This design problem pairs a small three-helix binder of 80 residues with a DUF2703 domain-containing protein. Residues are numbered in order along each chain.

Target sequence: MEIELLYTEDCPWYQTVLKYLEEIVKEKKLDIPVKMLKIKSDDDAVKHRFTGSPTARGNGQDIDFAAQEKEIVSMGCRLYLEGDKISNLPSKEMIRRAIESYIQGTSN

Starting binder sequence: SSDRARKRLARRFRGANIEDLEERIALLEKLIAQYEEYLEEDDDDDDEDDEEREKARAAYKMLKQQLIDYRRLLALLKSQ

Predicted complex (target, then binder):
Amino acid sequence: MEIELLYTEDCPWYQTVLKYLEEIVKEKKLDIPVKMLKIKSDDDAVKHRFTGSPTARGNGQDIDFAAQEKEIVSMGCRLYLEGDKISNLPSKEMIRRAIESYIQGTSN
Amino acid sequence: SSDRARKRLARRFRGANIEDLEERIALLEKLIAQYEEYLEEDDDDDDEDDEEREKARAAYKMLKQQLIDYRRLLALLKSQ
């Protein structure tokens, strides 16, 4: 399993998401590092299919399963919708559910 | 010339279509309004421990620019 955090340098929320990822990896006893990938340009964003900051992936699959086919590639802020809640970062619970799904191999 | 501008924006915002972009603009407008309400009611001058309020100010500025960019892209997509 490979976990990635993609972000832009000016993103105010990527450290919070890193903290959530690390806490859940520890909680699940996975002993894997979070790979950090800084997106520096529009070309980087296209190359990595980056849909805004912050983005987290497990084995190349976005942690927000509802958003994967409809996200816009850009260096901008990424929006997360969880029920009626709109945010600039995924909740810790969204991350937890995604990682649990990757562990069970049901996330393809 | 509008075709050139549209191609430049479309390359930068790959995957955009009118329906998705309209939905994203609506969500973005709601999120910006939430930030404005939160930041306007921030009358606590002890912000050193409220690191998340500083992050919210930064995010708010970025979101406003993003709304401008999305509205421009939407207008270009509708003009063909």

Everything here, from the structures to the shifts in binding, is a computational prediction; nothing has been measured in a laboratory.

In the starting model, the binder's helices 2 and 3 do most of the work. Helix 2 lays L27, K30 and L31 against the target's I86, with L28 on L79 and R24 in a salt bridge with E71. Helix 3 sits over the target's loops: K55, A58 and A59 cover P12 and W13, while M62, L63 and Q66 meet C77. Q66 also hydrogen bonds through its side chain to the backbone of C77. At the near end, R12 in helix 1 pairs with the target's D42, and F13 and A16, in the loop that follows, rest on I72. The site is therefore mostly greasy, with charged residues at one edge and exposed backbone along the loops.

Each mutant below is compared with the parent sequence, meaning the best design so far.

## Mutant 1: D20Q + A59S

The parent sequence here is the starting design. D20, in helix 2, only grazes the target's K70, while A59, in helix 3, packs against W13. With D20Q + A59S, the binder likely ranks above the parent sequence, so both mutations are carried forward. In the new model, the Q20 side chain hydrogen bonds to the backbone of E69 and E71 and also contacts I72. S59 hydrogen bonds to W13, though Y35 loses its own hydrogen bond there. A likely reason is that neutral glutamine suits a stretch flanked by two target glutamates better than aspartate does. The two mutations arrive together, so neither can claim the gain.

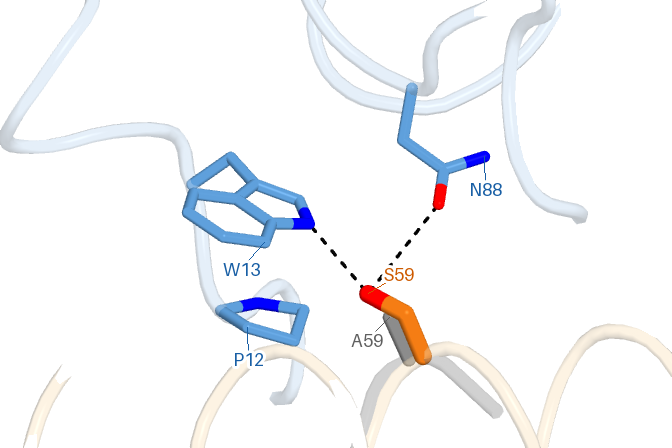
A59S beside the target's P12, W13 and N88, with the old side chain in gray, the new one in orange and the target's residues in blue. Each close-up shows one of several predicted models, with close polar atoms joined by dashes; some don't hold up in repeat predictions, and the text doesn't count them.

## Mutant 2: L63Y

L63, in helix 3, packs on the target's C77. What happens to predicted binding with L63Y is that it goes down, and by a large margin, so L63 stays. The model cannot settle on a reliable position for Y63, so there are no new contacts to read. Tyrosine is bulkier than leucine and carries a polar hydroxyl, and the space beside C77 may simply not accommodate it.

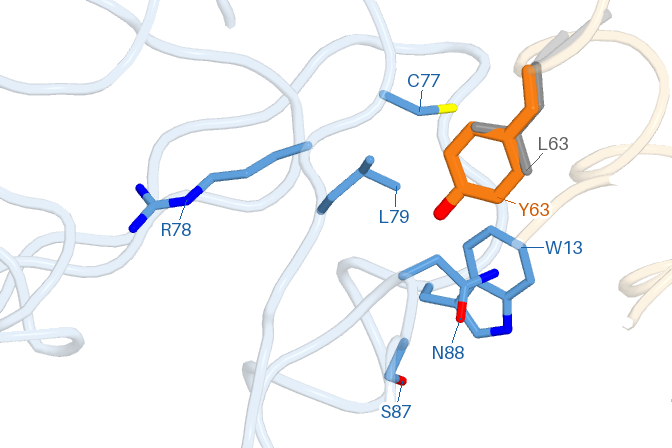
L63Y near the target's C77, L79, S87 and N88, with W13 and R78 also drawn.

## Mutant 3: E23D + A56V

E23, in helix 2, lightly touches the target's K70, and A56, in helix 3, lightly touches W13. Following E23D + A56V, the modelled complex shows improved binding, and both mutations join the parent sequence. D23 keeps the same light touch on K70. V56 now packs properly on W13, where E52 and S59 also gain packing, while Y35 loses a hydrogen bond to N88. The likeliest reading is that valine's extra nonpolar surface suits the tryptophan, although E23D is not tested separately.

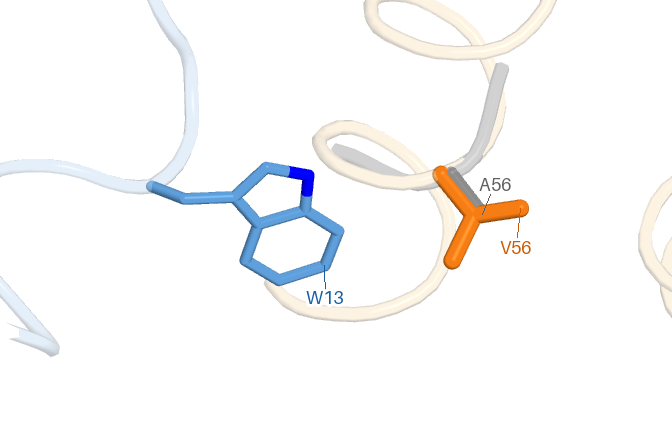
A56V against the target's W13.

## Mutant 4: Q20D + Q66F

Q20 hydrogen bonds to the backbone of the target's E69 and E71 and packs on I72. Q66, in helix 3, packs on G76 and C77 and hydrogen bonds to the backbone of C77. With Q20D + Q66F, the binder likely ranks far below the parent sequence, which is kept. D20 falls back to a faint touch on K70. F66 still covers G76 and C77, but phenylalanine has no polar group with which to replace the lost hydrogen bond. That loss probably matters, yet the pair does not show how much of the drop belongs to each position. A new salt bridge from R12 to D42 does not rescue the design.

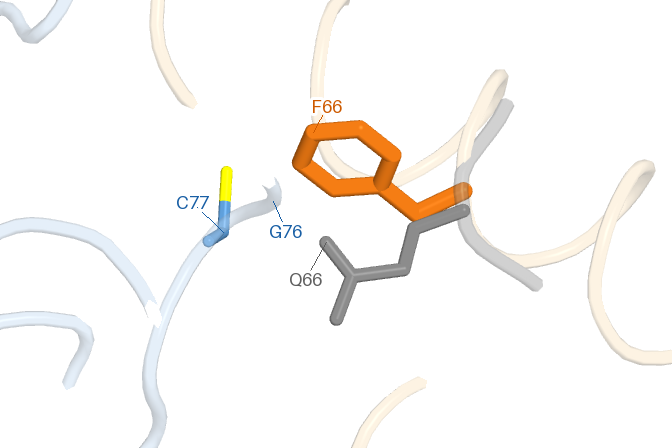
Q66F over the target's G76 and C77.

## Mutant 5: A58K + Q66K

A58, in helix 3, packs on the target's P12, and Q66 holds G76 and C77 as before. What happens to predicted binding with A58K + Q66K is that it goes down, so neither mutation is kept. K66 is actually well connected: it hydrogen bonds to S74 and to the backbone of M75 and C77, and packs on C77. K58, by contrast, only brushes D10 and P12, and Q34 loses its hydrogen bond to the backbone of I86. A charged lysine may be a poorer partner for P12 than a small nonpolar alanine, but the contacts at position 66 do not explain the fall.

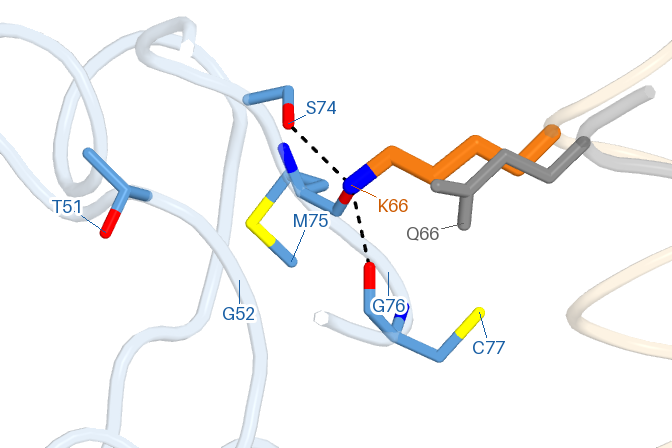
Q66K near the target's S74, M75, G76 and C77, with T51 and G52 also drawn.

## Mutant 6: L9F + R11Y

Both residues lie in helix 1, and neither has a steady contact with the target. Following L9F + R11Y, the modelled complex shows essentially unchanged binding, and the parent sequence stays as it is. F9 still makes no lasting contact. Y11 gains a hydrogen bond to the target's D43, and R24 now packs on E71. One added polar contact at this edge seems to be worth little.

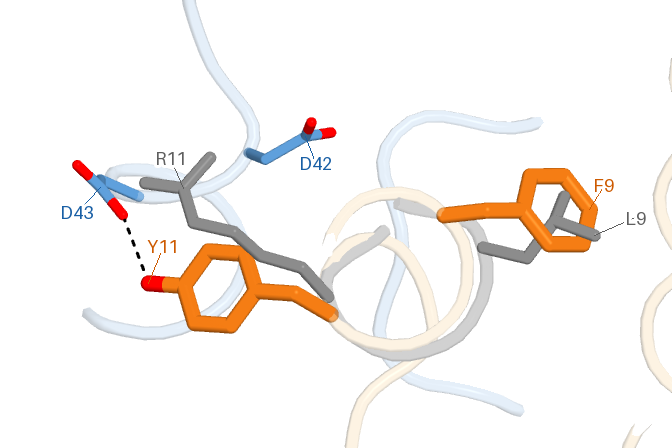
L9F and R11Y with the target's D42 and D43.

## Mutant 7: L31E + L63Q

L31, in helix 2, packs on the target's I86, S87 and N88, and L63 packs on C77. With L31E + L63Q, the binder likely ranks below the parent sequence, so both leucines remain. E31 now lies against L79 and I86 and gives up S87 and N88, while Q63 still packs on C77. Placing a negative charge against two nonpolar side chains is a probable cost, though the share due to L63Q is unknown.

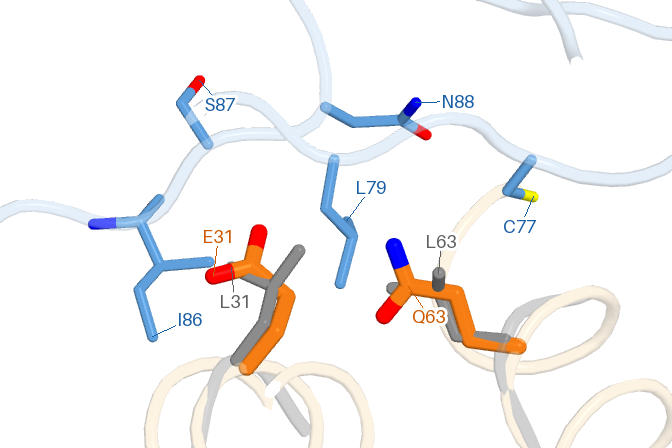
L31E and L63Q with the target's C77, L79, I86, S87 and N88.

## Mutant 8: D23Y + S59L

D23 barely reaches the target's K70; S59 packs on W13 and hydrogen bonds to N88. What happens to predicted binding with D23Y + S59L is that it goes down sharply, and the parent sequence is unchanged. Y23 packs on K70, and L59 settles on C77 and N88, but W13 loses its partner at position 59. L31 also lets go of S87 and N88, and Q34 loses its hydrogen bond to the backbone of I86. Leucine is larger than serine and cannot hydrogen bond through its side chain, which may upset this tight spot. The pair leaves D23Y's part open.

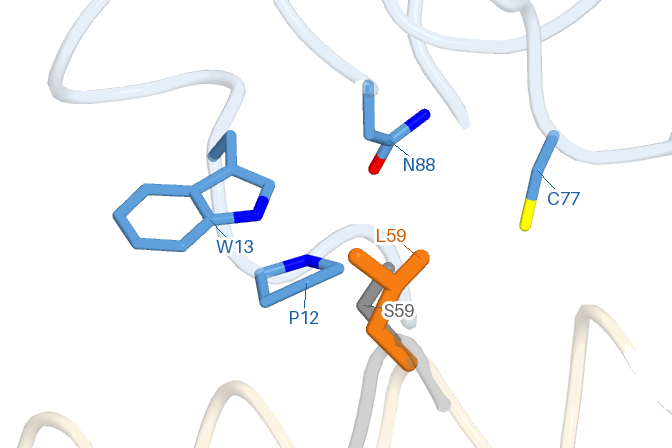
S59L with the target's P12, W13, C77 and N88.

## Mutant 9: E52G + Y70S

E52 packs on the target's W13 and Y70 on I72, both from helix 3. Following E52G + Y70S, the modelled complex shows impaired binding, and neither mutation is retained. G52 only skims W13, and S70 has no steady contact at all. M62 picks up P12, while Q20 drops its hydrogen bond to the backbone of E71. Both replacements are much smaller, so lost packing surface is the natural suspect, without saying which position matters more.

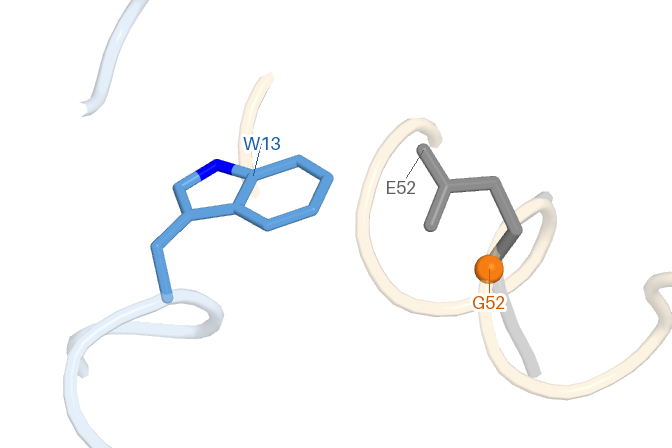
E52G beside the target's W13.

## Mutant 10: L27Q + L31F

Two helix 2 leucines change here: L27, which packs on the target's I86, and L31, which packs on I86, S87 and N88. With L27Q + L31F, the binder likely ranks below the parent sequence, and both leucines stay. Q27 has only loose contact with L79, L81 and I86. F31 keeps its old partners and adds L79, but Q34 loses its hydrogen bond to the backbone of I86 and A58 comes off P12. Polar glutamine is probably a weak match for this nonpolar patch, though L31F may contribute too.

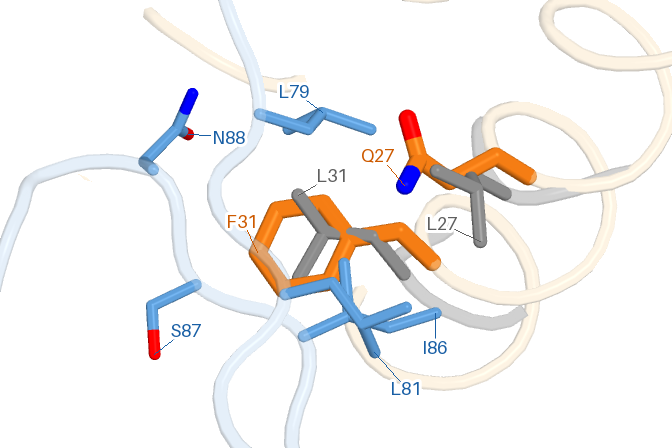
L27Q and L31F with the target's L79, L81, I86, S87 and N88.

## Mutant 11: R14P

R14 sits in the loop after helix 1 and packs on the target's V46. What happens to predicted binding with R14P is that it goes up, so P14 enters the parent sequence. Curiously, the direct contacts get thinner: P14 only grazes V46 and V73. The contacts therefore do not explain the gain. Proline restricts the backbone, and a stiffer loop could help, but that is only a guess.

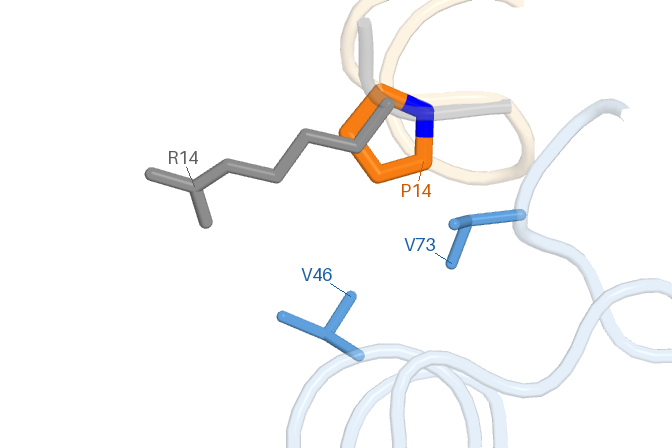
R14P near the target's V46 and V73.

## Mutant 12: F13N + E52L

F13, in the same loop, packs on the target's I72 and S74, while E52 now touches W13 only lightly. Following F13N + E52L, the modelled complex shows impaired binding, and the parent sequence stands. L52 packs on W13, but N13 has no steady contact with the target. Swapping an aromatic ring for a small polar side chain probably costs nonpolar contact with I72, and L52's gain does not make up the difference.

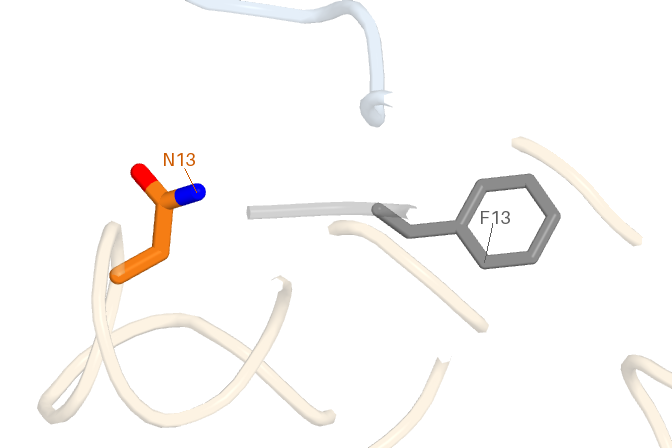
F13N, with the old binder laid onto the new pose and no target residue close enough to be drawn.

## Mutant 13: S59L + Q66L

S59 packs on the target's W13 and hydrogen bonds to N88; Q66 packs on G76 and C77 and hydrogen bonds to the backbone of C77. With S59L + Q66L, the binder likely ranks far below the parent sequence, so both polar residues stay. L59 spreads over P12, W13, C77 and N88, but L66 hardly reaches C77. Around them, L31 loses N88, V56 loses W13 and Q34 loses its hydrogen bond to the backbone of I86. Two polar side chains become nonpolar, and their hydrogen bonds vanish, a plausible but unseparated cause.

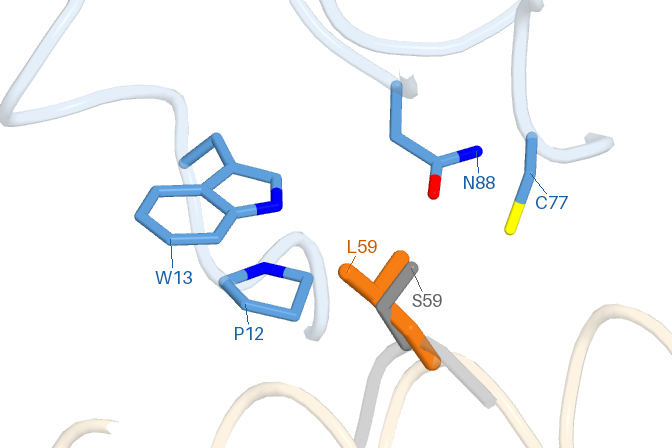
S59L spread over the target's P12, W13, C77 and N88.

## Mutant 14: R12L + A58T

R12, at the end of helix 1, packs on the target's D42, and A58 packs on P12. What happens to predicted binding with R12L + A58T is that it goes down, and neither mutation is adopted. On paper little moves: L12 still packs on D42 and T58 still packs on P12. Leucine does lack the positive charge that suits an aspartate, which may account for part of the loss, but A58T cannot be ruled out.

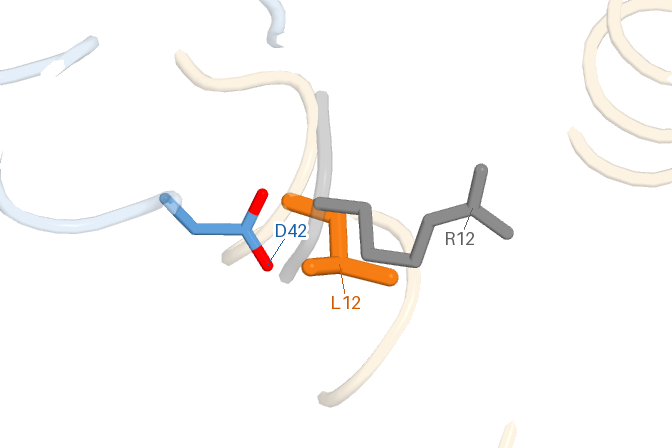
R12L against the target's D42.

## Mutant 15: F13N

This is the loop mutation from mutant 12 on its own, again replacing an F13 that packs on the target's I72 and S74. Following F13N, the modelled complex shows impaired binding, and F13 is kept. N13 merely grazes I72 and V73. R12 forms a salt bridge with D42, yet that does not offset the change. With no second mutation to share the blame, the likely cause is the loss of a large aromatic side chain from a nonpolar contact.

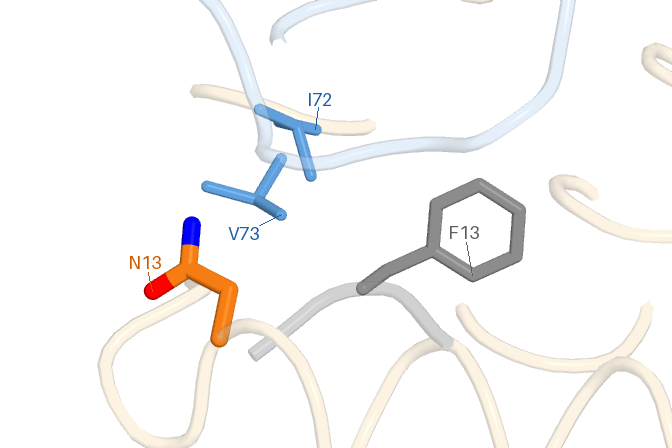
F13N near the target's I72 and V73, with the old binder laid onto the new pose.

## Mutant 16: R11Y

R11 has no steady contact with the target, and here it changes without L9F alongside. With R11Y, the binder likely ranks alongside the parent sequence, which carries on unchanged. Y11 packs on the target's D42 and hydrogen bonds to D43. As in mutant 6, these extra contacts bring no visible benefit, perhaps because giving up a positive charge near two aspartates cancels them out.

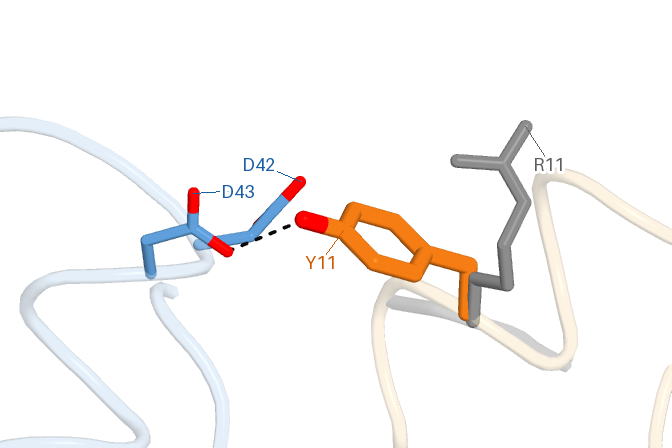
R11Y with the target's D42 and D43.

## Mutant 17: F13I + L31F

F13 packs on the target's I72 and S74, and L31 on I86, S87 and N88. What happens to predicted binding with F13I + L31F is that it goes down, so both original residues remain. I13 only brushes I72 and V73. F31 adds L79 to its contacts, and Y35 regains N88, but Q34 loses its hydrogen bond to the backbone of I86 and A58 leaves P12. Isoleucine is nonpolar but smaller than phenylalanine and not aromatic, so it may not fill the same role at position 13. L31F could also be at fault.

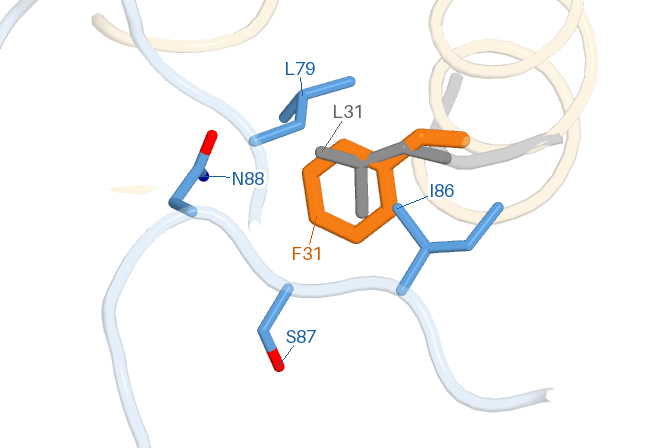
L31F with the target's L79, I86, S87 and N88.

## Mutant 18: R24E + Y35D

R24, in helix 2, forms a salt bridge with the target's E71 and packs on I72; Y35 lightly touches W13 and N88. Following R24E + Y35D, the modelled complex shows roughly unchanged binding, and the parent sequence is not replaced. E24 still packs on I72, but the salt bridge is gone and D35 has no steady contact. Q20 also loses its hydrogen bonds to the backbone of E69 and E71, while S59 gains P12. On charge alone, glutamate facing E71 should hurt, so the contacts do not explain this level result.

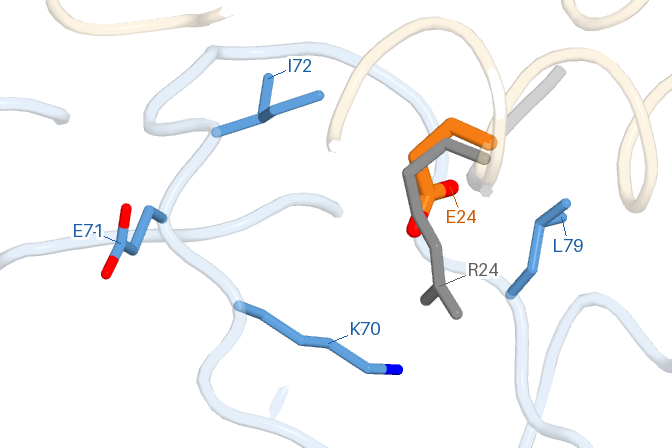
R24E near the target's K70, E71, I72 and L79.

## Mutant 19: S59F

S59 packs on the target's W13 and hydrogen bonds to N88, and this time it changes alone. With S59F, the binder likely ranks below the parent sequence, so serine stays. F59 touches P12, W13, C77 and N88, more of the target than serine does. Its neighbours pay for it: L31 loses N88, V56 loses W13 and A58 loses P12. The large ring probably crowds a position that suits a small side chain.

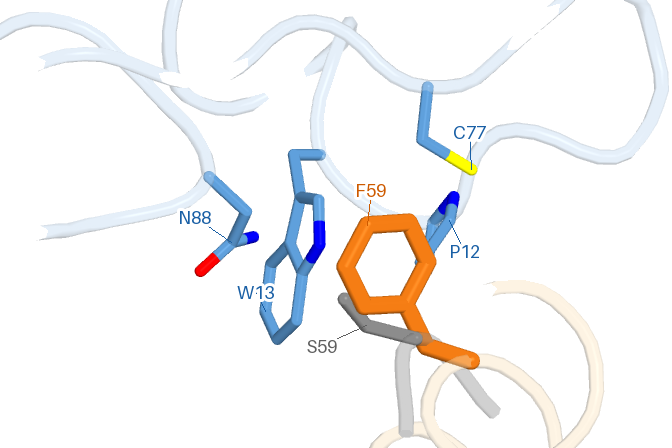
S59F with the target's P12, W13, C77 and N88.

## The best design and what this target wants

The best design carries five mutations relative to the start: R14P, D20Q, E23D, A56V and A59S. It is predicted to bind far better than the starting design, and its interface is modelled with confidence.

Final binder sequence: SSDRARKRLARRFPGANIEQLEDRIALLEKLIAQYEEYLEEDDDDDDEDDEEREKVRASYKMLKQQLIDYRRLLALLKSQ

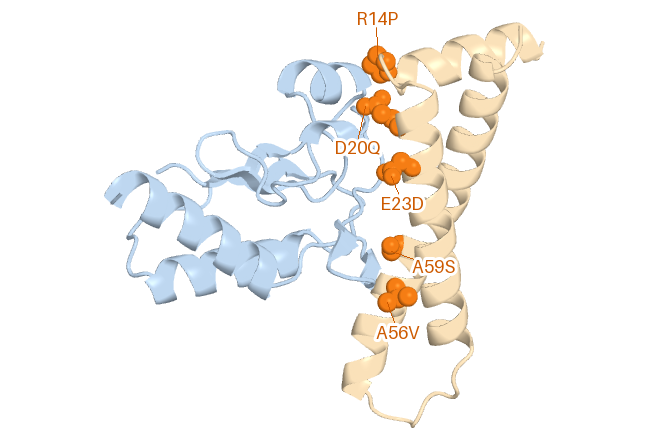
The whole final complex, with the target in pale blue, the binder in pale orange and the side chains that differ from the start as orange spheres.

The predictions favor a binder that keeps nonpolar side chains on the target's greasy patches. Position 13 wants phenylalanine against I72: asparagine alone lowers predicted binding, and isoleucine does no better in a pair. Leucine looks right at position 63 beside C77, where tyrosine alone is very costly. Leucines at 27 and 31 suit the patch around I86, though their replacements were tried only in pairs.

Around P12 and W13, size matters. Valine at 56 and alanine at 58 go with the better predictions, while position 59 favors a small residue, with serine in the best design. Phenylalanine there is harmful alone, and leucine appears in two pairs that fall far. More contacts at one position do not help if the neighbours lose theirs.

Glutamine at 66 pairs packing with a hydrogen bond to the backbone of C77. Phenylalanine, lysine and leucine all accompany losses there, but always beside a second mutation. Arginine at 12 is a sensible match for D42, with the same caution.

Other places are more forgiving. Tyrosine at 11 changes little, and R24E + Y35D leaves binding level even as the salt bridge to E71 and Q20's hydrogen bonds disappear, so those polar contacts may matter less than they appear to. Proline at 14 helps for reasons the contacts do not reveal. The predictions advise against bulk at 59, polar residues in place of F13, and trading Q66 away for extra grease or charge.